A tyrosine on a loop of the target, an NlpC/P60 domain-containing protein, met three different helices of the starting design, a 69-residue minibinder. All structures and binding outcomes described here were computed, not measured.

Target sequence: MDFGHSGEASRVAARAPVSSAPVSGRAKVAVETALAQVGDAYIYGAEGPDSFDCSGLTSYAWSAAGVSLPRSSGDQAGVGTPVSASQLQPGDLVFYYDPISHVGMYIGNGQIVDAANPSAGVRATSLYSMPYSGAVRVG

Starting binder: MISYEEAIEKLEEALKEEDMLEFFKLVYIGIKNFPEEKERFFEANKIIEDEGRKMTPEERVEVVREILR

Computed backbone of the complex, before any changes:
Amino acid sequence: MDFGHSGEASRVAARAPVSSAPVSGRAKVAVETALAQVGDAYIYGAEGPDSFDCSGLTSYAWSAAGVSLPRSSGDQAGVGTPVSASQLQPGDLVFYYDPISHVGMYIGNGQIVDAANPSAGVRATSLYSMPYSGAVRVG
Amino acid sequence: MISYEEAIEKLEEALKEEDMLEFFKLVYIGIKNFPEEKERFFEANKIIEDEGRKMTPEERVEVVREILR
């Protein structure tokens, strides 16, 4: 429909470009939901709708897409299908540290969204801003 | 080059402030700096990751003290 981008250059919450390959409708919902939370507060133990910790954010976003995730980042690393860094697609869960202790959602272009810490809140950051440990595809 | 005691004090401070990303980063650094203690770091990390949300900040600090001090 809108190949020339006529009239609609959205400035609503940072729109992650989906890859040129088809991405599931659930992954699109999860990414859009997570991006809508950028700027929200980090609170340890929180899982939405107003504040989040790392795995609370990923849980909240994927729940909006109809997928239930375990509560902790370590448990989330055990669900879905492992994905290599070179095959990441928006919506994939990305894990950090050893032992795995942090999770974010890949949003394309080498970036993730995560609920980081009290000073940063929910933010977008580089995929490799923290020690990468792996990724899974859940939807 | 921080001492083991200083590393543990930093872990406790991160837990008091509920800066969990800092806590987990300090565990990661602690494992690299004190490899003979790595199983204790793993244990503390796992308890906090699995149960920390149900604890008070003081209880989390006590986990670190029991396991790492």

That tyrosine was target Y44. Elsewhere, binder helix 2 lay against target Y97 and H102, while helix 3 reached target P99, S101 and S73. Each mutant was built from, and compared with, the best design so far, called the parent sequence.

## Mutant 1: D19I and Y28I

In this model, D19I with Y28I appeared to leave the binder far worse at binding. Binder D19, in a loop, had rested on target P118, and Y28, in helix 2, on target Y97 and P131. The mutant could not be placed reliably. Isoleucine may be a poor replacement for an aromatic ring, but either substitution could have been responsible.

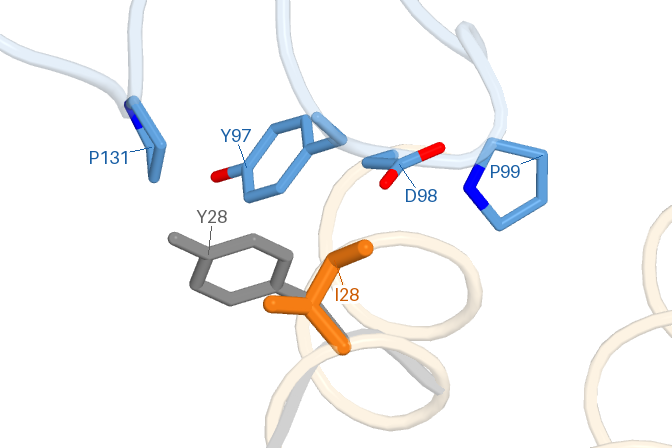
Y28I overlaid on the parent's pose near target Y97, P99 and P131, with the old side chain gray, the new orange and target residues blue. In every panel, a dashed line is a polar contact in that particular model; a bond that most other predictions lack is treated as absent in the text.

## Mutant 2: E18R and L21I

The E18R and L21I mutant was predicted to bind far worse. Binder loop residue E18 had only grazed the target, whereas L21, in helix 2, nestled among target Y97, H102, A116 and M130. No dependable pose emerged. Isoleucine branches closer to the backbone than leucine and may have fitted poorly, though the charge reversal at 18 was not tested separately.

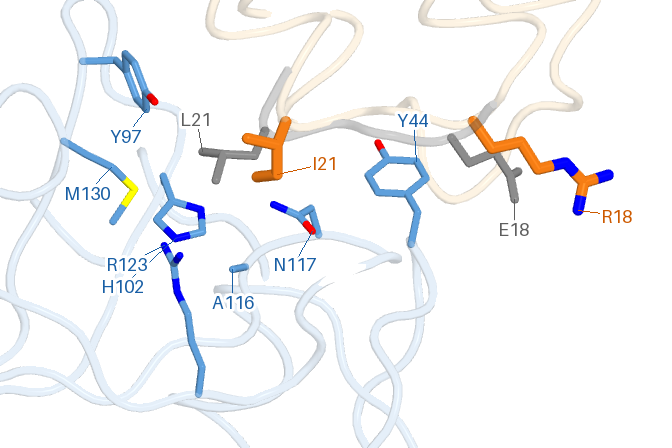
L21I and E18R, with target residues including Y44, Y97, H102 and M130.

## Mutant 3: K25H and N45H

With K25H and N45H in place, the modelled binder appeared to outbind the parent sequence by a wide margin. In helix 2, H25 lay against target Y97 as lysine had. In helix 3, H45 kept asparagine's contact with target P99 and hydrogen bond to S101, and added a hydrogen bond to the I100 backbone. Binder D19 also gained contact with target N117.

Histidine's ring can both pack and hydrogen-bond, which plausibly suited this stretch, although neither substitution could be credited alone. Both were carried forward.

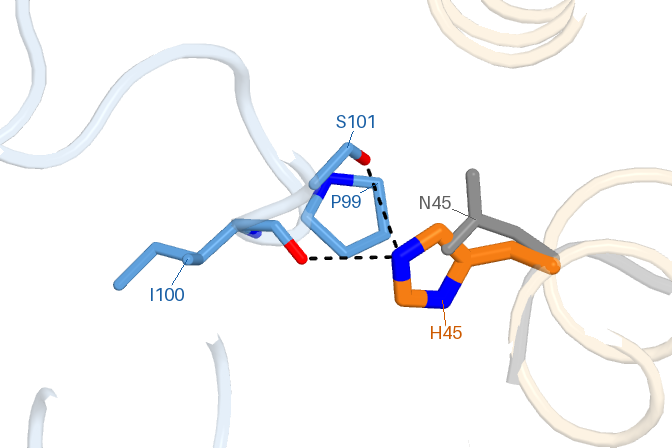
N45H beside target P99, I100 and S101.

## Mutant 4: E49D and R60F

According to the structural model, E49D with R60F sharply decreased binding. Binder E49, in helix 3, had hydrogen-bonded to target S73, which the shorter aspartate scarcely reached. In helix 4, F60 preserved arginine's contact with target Y44, and binder M20 gained one with target Y42. The lost hydrogen bond was a likely cause, but R60F may have contributed.

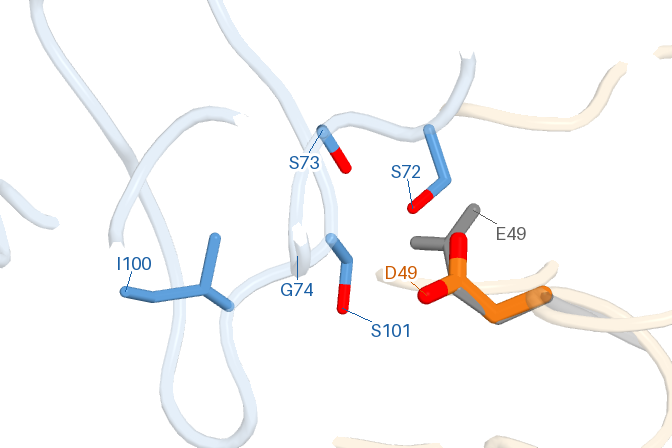
E49D near target S72, S73 and G74.

## Mutant 5: H25F and E49L

Computationally, the binder carrying H25F and E49L bound very unfavorably compared with the parent sequence. F25 still leaned on target Y97, but L49 could not make glutamate's hydrogen bond to target S73 and only brushed that region. This again pointed to position 49, without clearing H25F.

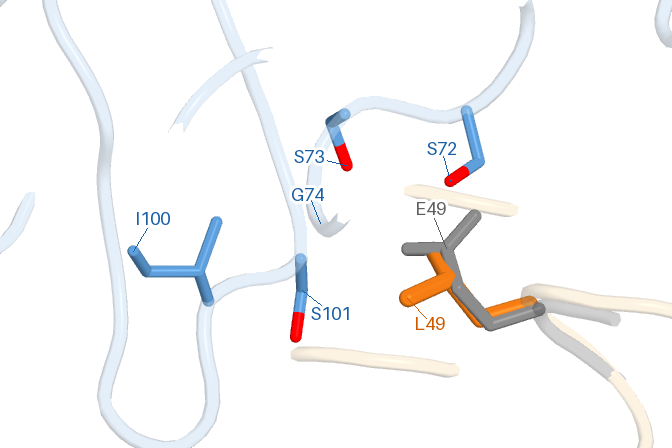
E49L with target S72, S73, G74 and I100.

## Mutant 6: R60Q

In this model, R60Q appeared to make the binder much worse at binding. Arginine had stretched from helix 4 to lie against target Y44, whereas glutamine hardly touched it. The ring probably favored arginine's greater length, its positive charge, or both.

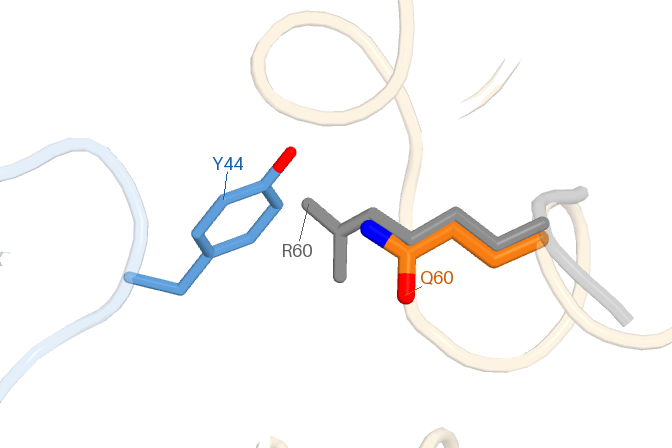
R60Q beside target Y44.

## Mutant 7: D19E and E49N

The D19E and E49N mutant bound far worse in the prediction. E19 largely withdrew from target N117 and P118, N49 gave up the hydrogen bond to target S73, and binder R53 lost its backbone hydrogen bond with target Y44. Even chemically related replacements apparently disturbed the fit, though their effects could not be separated.

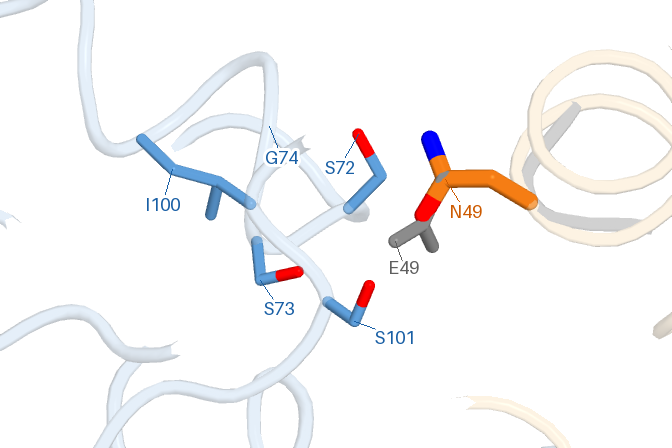
E49N near target S72, S73 and G74.

## Mutant 8: L21V

With L21V in place, the binder was predicted to fall far short of the parent sequence. Valine touched target Y42 and N117 instead of leucine's pocket of Y97, H102, A116 and M130. Binder D19 lost target N117 and P118, binder H25 lost target Y97, and binder I31 picked up target P99. Such scattered changes suggested that leucine had helped seat the whole binder.

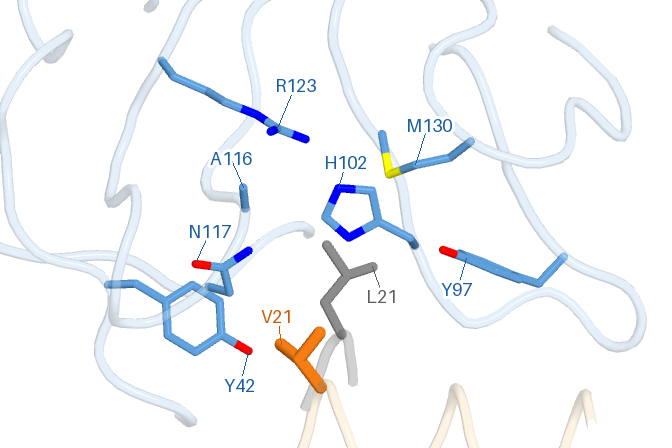
L21V among target residues including Y42, Y97, H102 and N117.

## Mutant 9: I48M and E49K

According to the structural model, I48M with E49K greatly decreased binding. These helix 3 neighbors had supplied a backbone hydrogen bond with target Y44 and a hydrogen bond to target S73, respectively. No trustworthy pose remained. Charged lysine cannot accept hydrogen bonds as glutamate does, a possible explanation, but methionine's share was unknown.

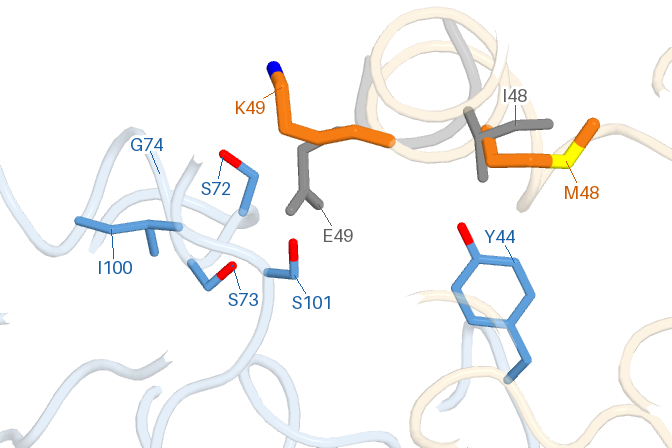
E49K and I48M with target Y44, S72, S73 and G74.

## Mutant 10: A44V

Computationally, the binder carrying A44V bound favorably compared with the parent sequence. Neither residue at this helix 3 position touched the target consistently, and binder I48 lost its backbone hydrogen bond with target Y44, so the contacts did not explain the gain. A44V joined K25H and N45H in the parent sequence.

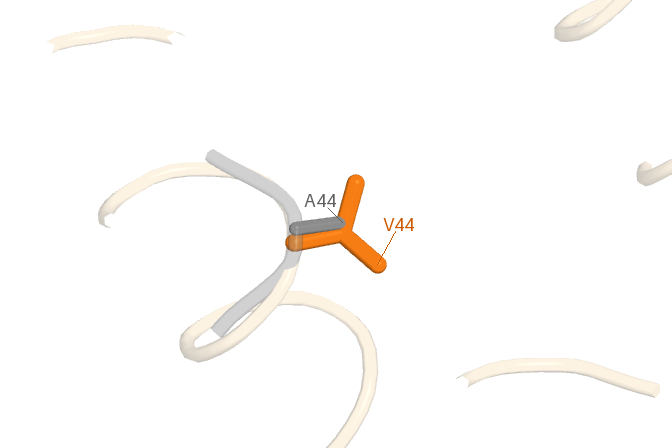
Binder A44V, with no target residue close enough to draw.

## Mutant 11: F42L

In this model, F42L appeared to leave binding no better or worse. Leucine, like phenylalanine, reached from helix 3 to target P99, suggesting that this nonpolar contact needed no aromatic ring. The parent sequence kept F42.

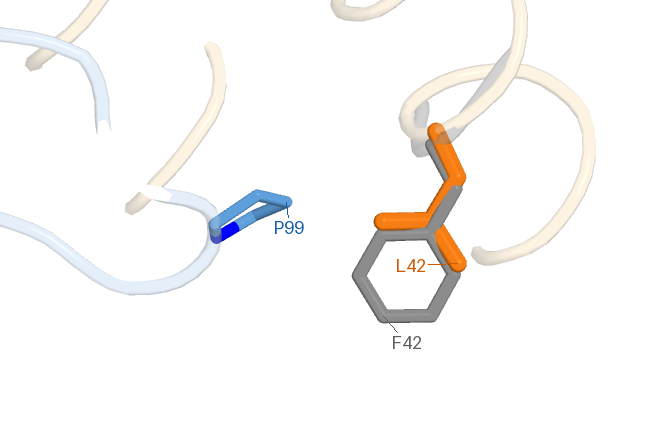
F42L beside target P99.

## Mutant 12: R53N

The R53N mutant was predicted to bind far worse. Binder R53, in helix 3, had formed a salt bridge with target D53, a hydrogen bond to S55 and a backbone hydrogen bond with Y44. It also lay against target Y44, G45 and the like-charged R71. Short, neutral asparagine presumably could not sustain this network, and the mutant had no reliable placement.

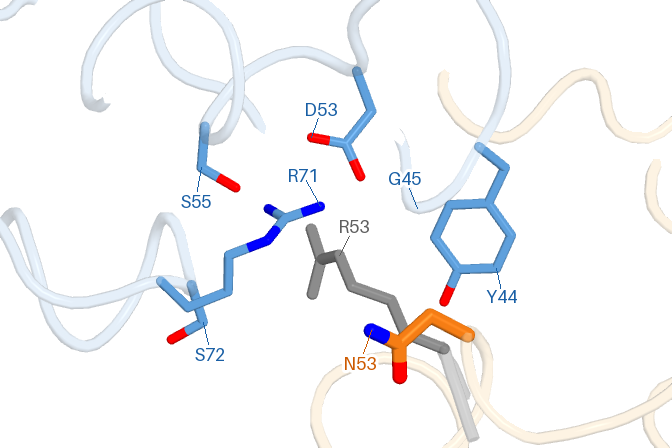
R53N with target residues including Y44, D53, S55 and R71.

## Mutant 13: E37Y

With E37Y in place, the modelled binder appeared to match the parent sequence. This loop position made no lasting target contact with either side chain, which probably explained its tolerance. The substitution was not kept.

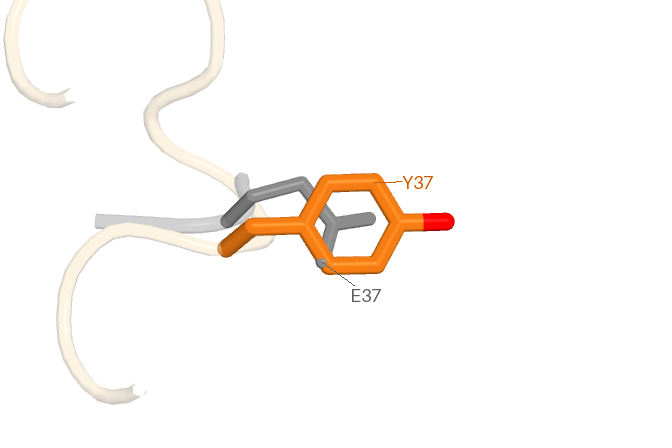
E37Y, with no target residue near enough to show.

## Mutant 14: P57A

According to the structural model, P57A left binding essentially unaffected. Neither the rigid proline nor alanine engaged the target steadily from this spot in helix 4, and P57 stayed.

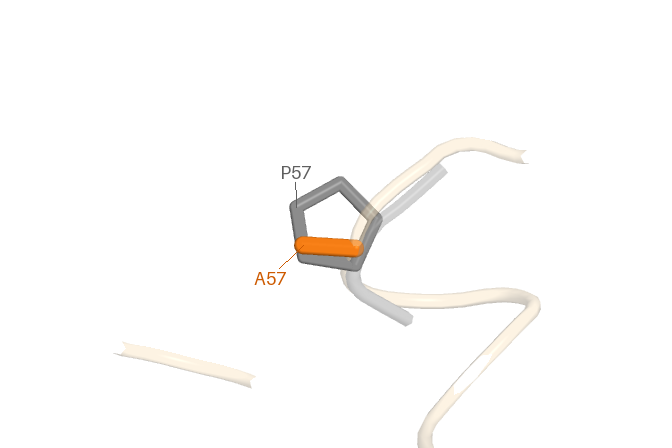
P57A, with no target residue within drawing range.

## Mutant 15: Y28E and H45N

Computationally, the binder carrying Y28E and H45N bound much less favorably than the parent sequence. Y28E put a charge where a ring had met target Y97 and P131, while H45N restored the residue that had lacked the bond to the target I100 backbone. The pose became uncertain, and either loss could have mattered.

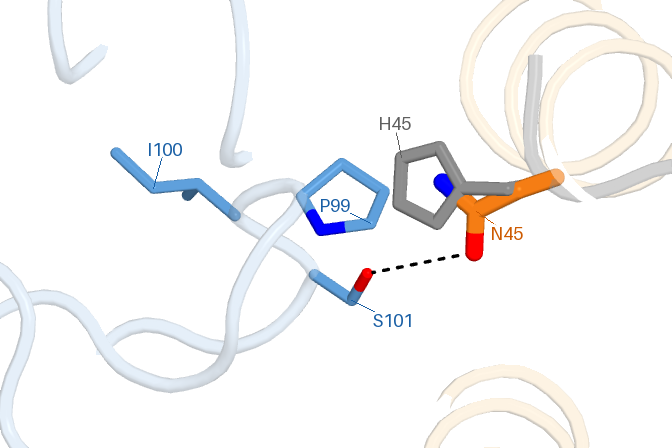
H45N near target P99, I100 and S101.

## Mutant 16: R40K

In this model, R40K appeared neither to help nor to hinder binding. It preserved a positive charge at a helix 3 position without persistent target contact, and was not adopted.

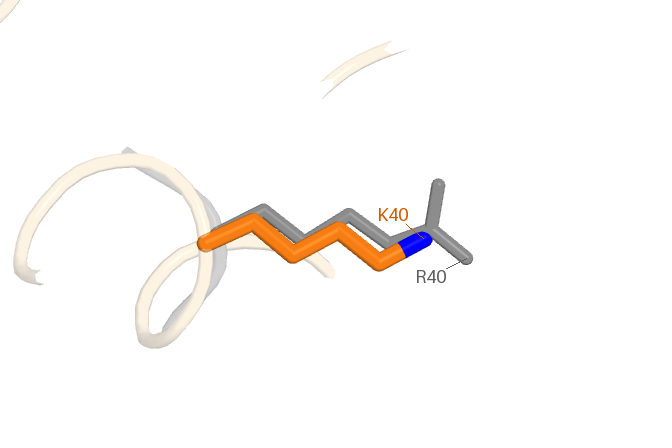
R40K, with no target residue close enough to draw.

## Mutant 17: F34L

The F34L mutant was predicted to bind about as well as the parent sequence. This loop residue remained hydrophobic and had no stable target contact before or after. F34 was retained.

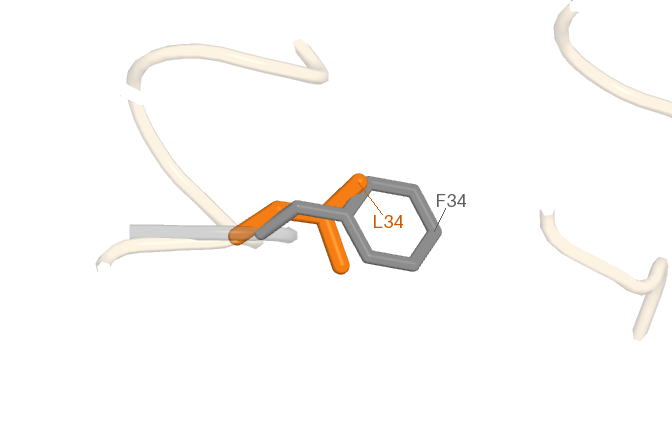
F34L, with no target residue near enough to show.

## Mutant 18: F34L and R40K

With both F34L and R40K in place, the modelled binder appeared to match the parent sequence. Neither position engaged the target steadily. Binder E49 lost its hydrogen bond to the target S73 backbone at no evident cost. The pair was not carried forward.

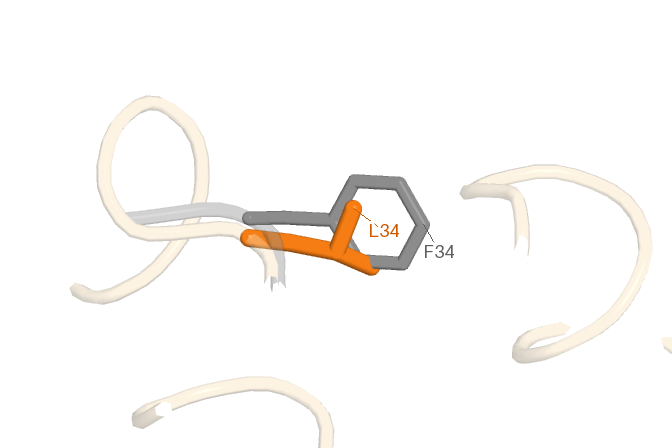
F34L in the double mutant, with no target residue within drawing range.

## Mutant 19: H45I

According to the structural model, H45I decreased binding. Isoleucine still covered target P99 but lacked histidine's hydrogen bonds to target I100 and S101. Binder E49 also lost its bond to the target S73 backbone, but mutant 18 had tolerated that, so histidine's own polar contacts were the likelier explanation.

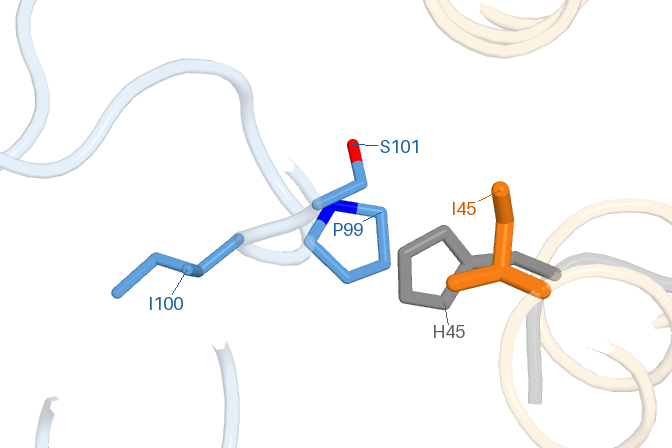
H45I beside target P99, I100 and S101.

## The resulting design

The best design carried K25H, N45H and A44V, and was predicted to bind far better than the start, with a confidently modelled interface.

Final binder: MISYEEAIEKLEEALKEEDMLEFFHLVYIGIKNFPEEKERFFEVHKIIEDEGRKMTPEERVEVVREILR

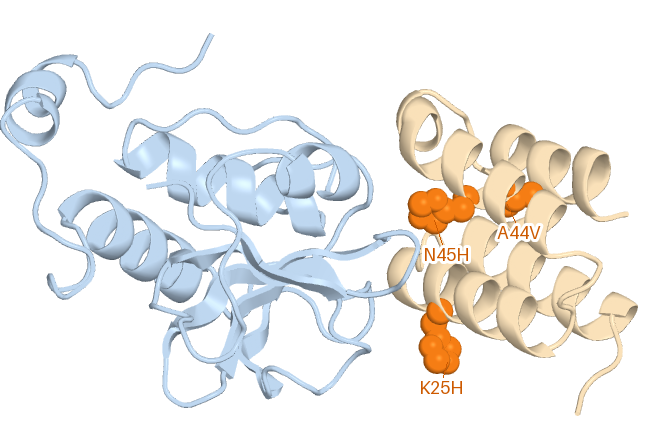
The final complex, with the target pale blue, the binder pale orange and the side chains changed by K25H, A44V and N45H as orange spheres.

The predictions favored leucine at binder position 21, in the pocket lined by target Y97 and H102, and long arginines at 53 and 60, reaching target D53 and Y44. A single shorter replacement at each was very costly. At binder position 45 they favored histidine, which combined packing on target P99 with hydrogen bonds to I100 and S101.

Evidence from paired substitutions was less direct, but supported glutamate at binder position 49 to reach target S73, tyrosine at 28 against target Y97 and P131, and aspartate at 19 beside target P118. Binder H25 packed against and hydrogen-bonded to target Y97 in the final model, though its own contribution was never isolated. Valine was favored at binder position 44 for unexplained reasons, while 34, 37, 40, 42 and 57 tolerated the substitutions tried. Above all, the predictions argued against shortening the side chains that reached into the site, or trading hydrogen-bonding groups for purely nonpolar ones.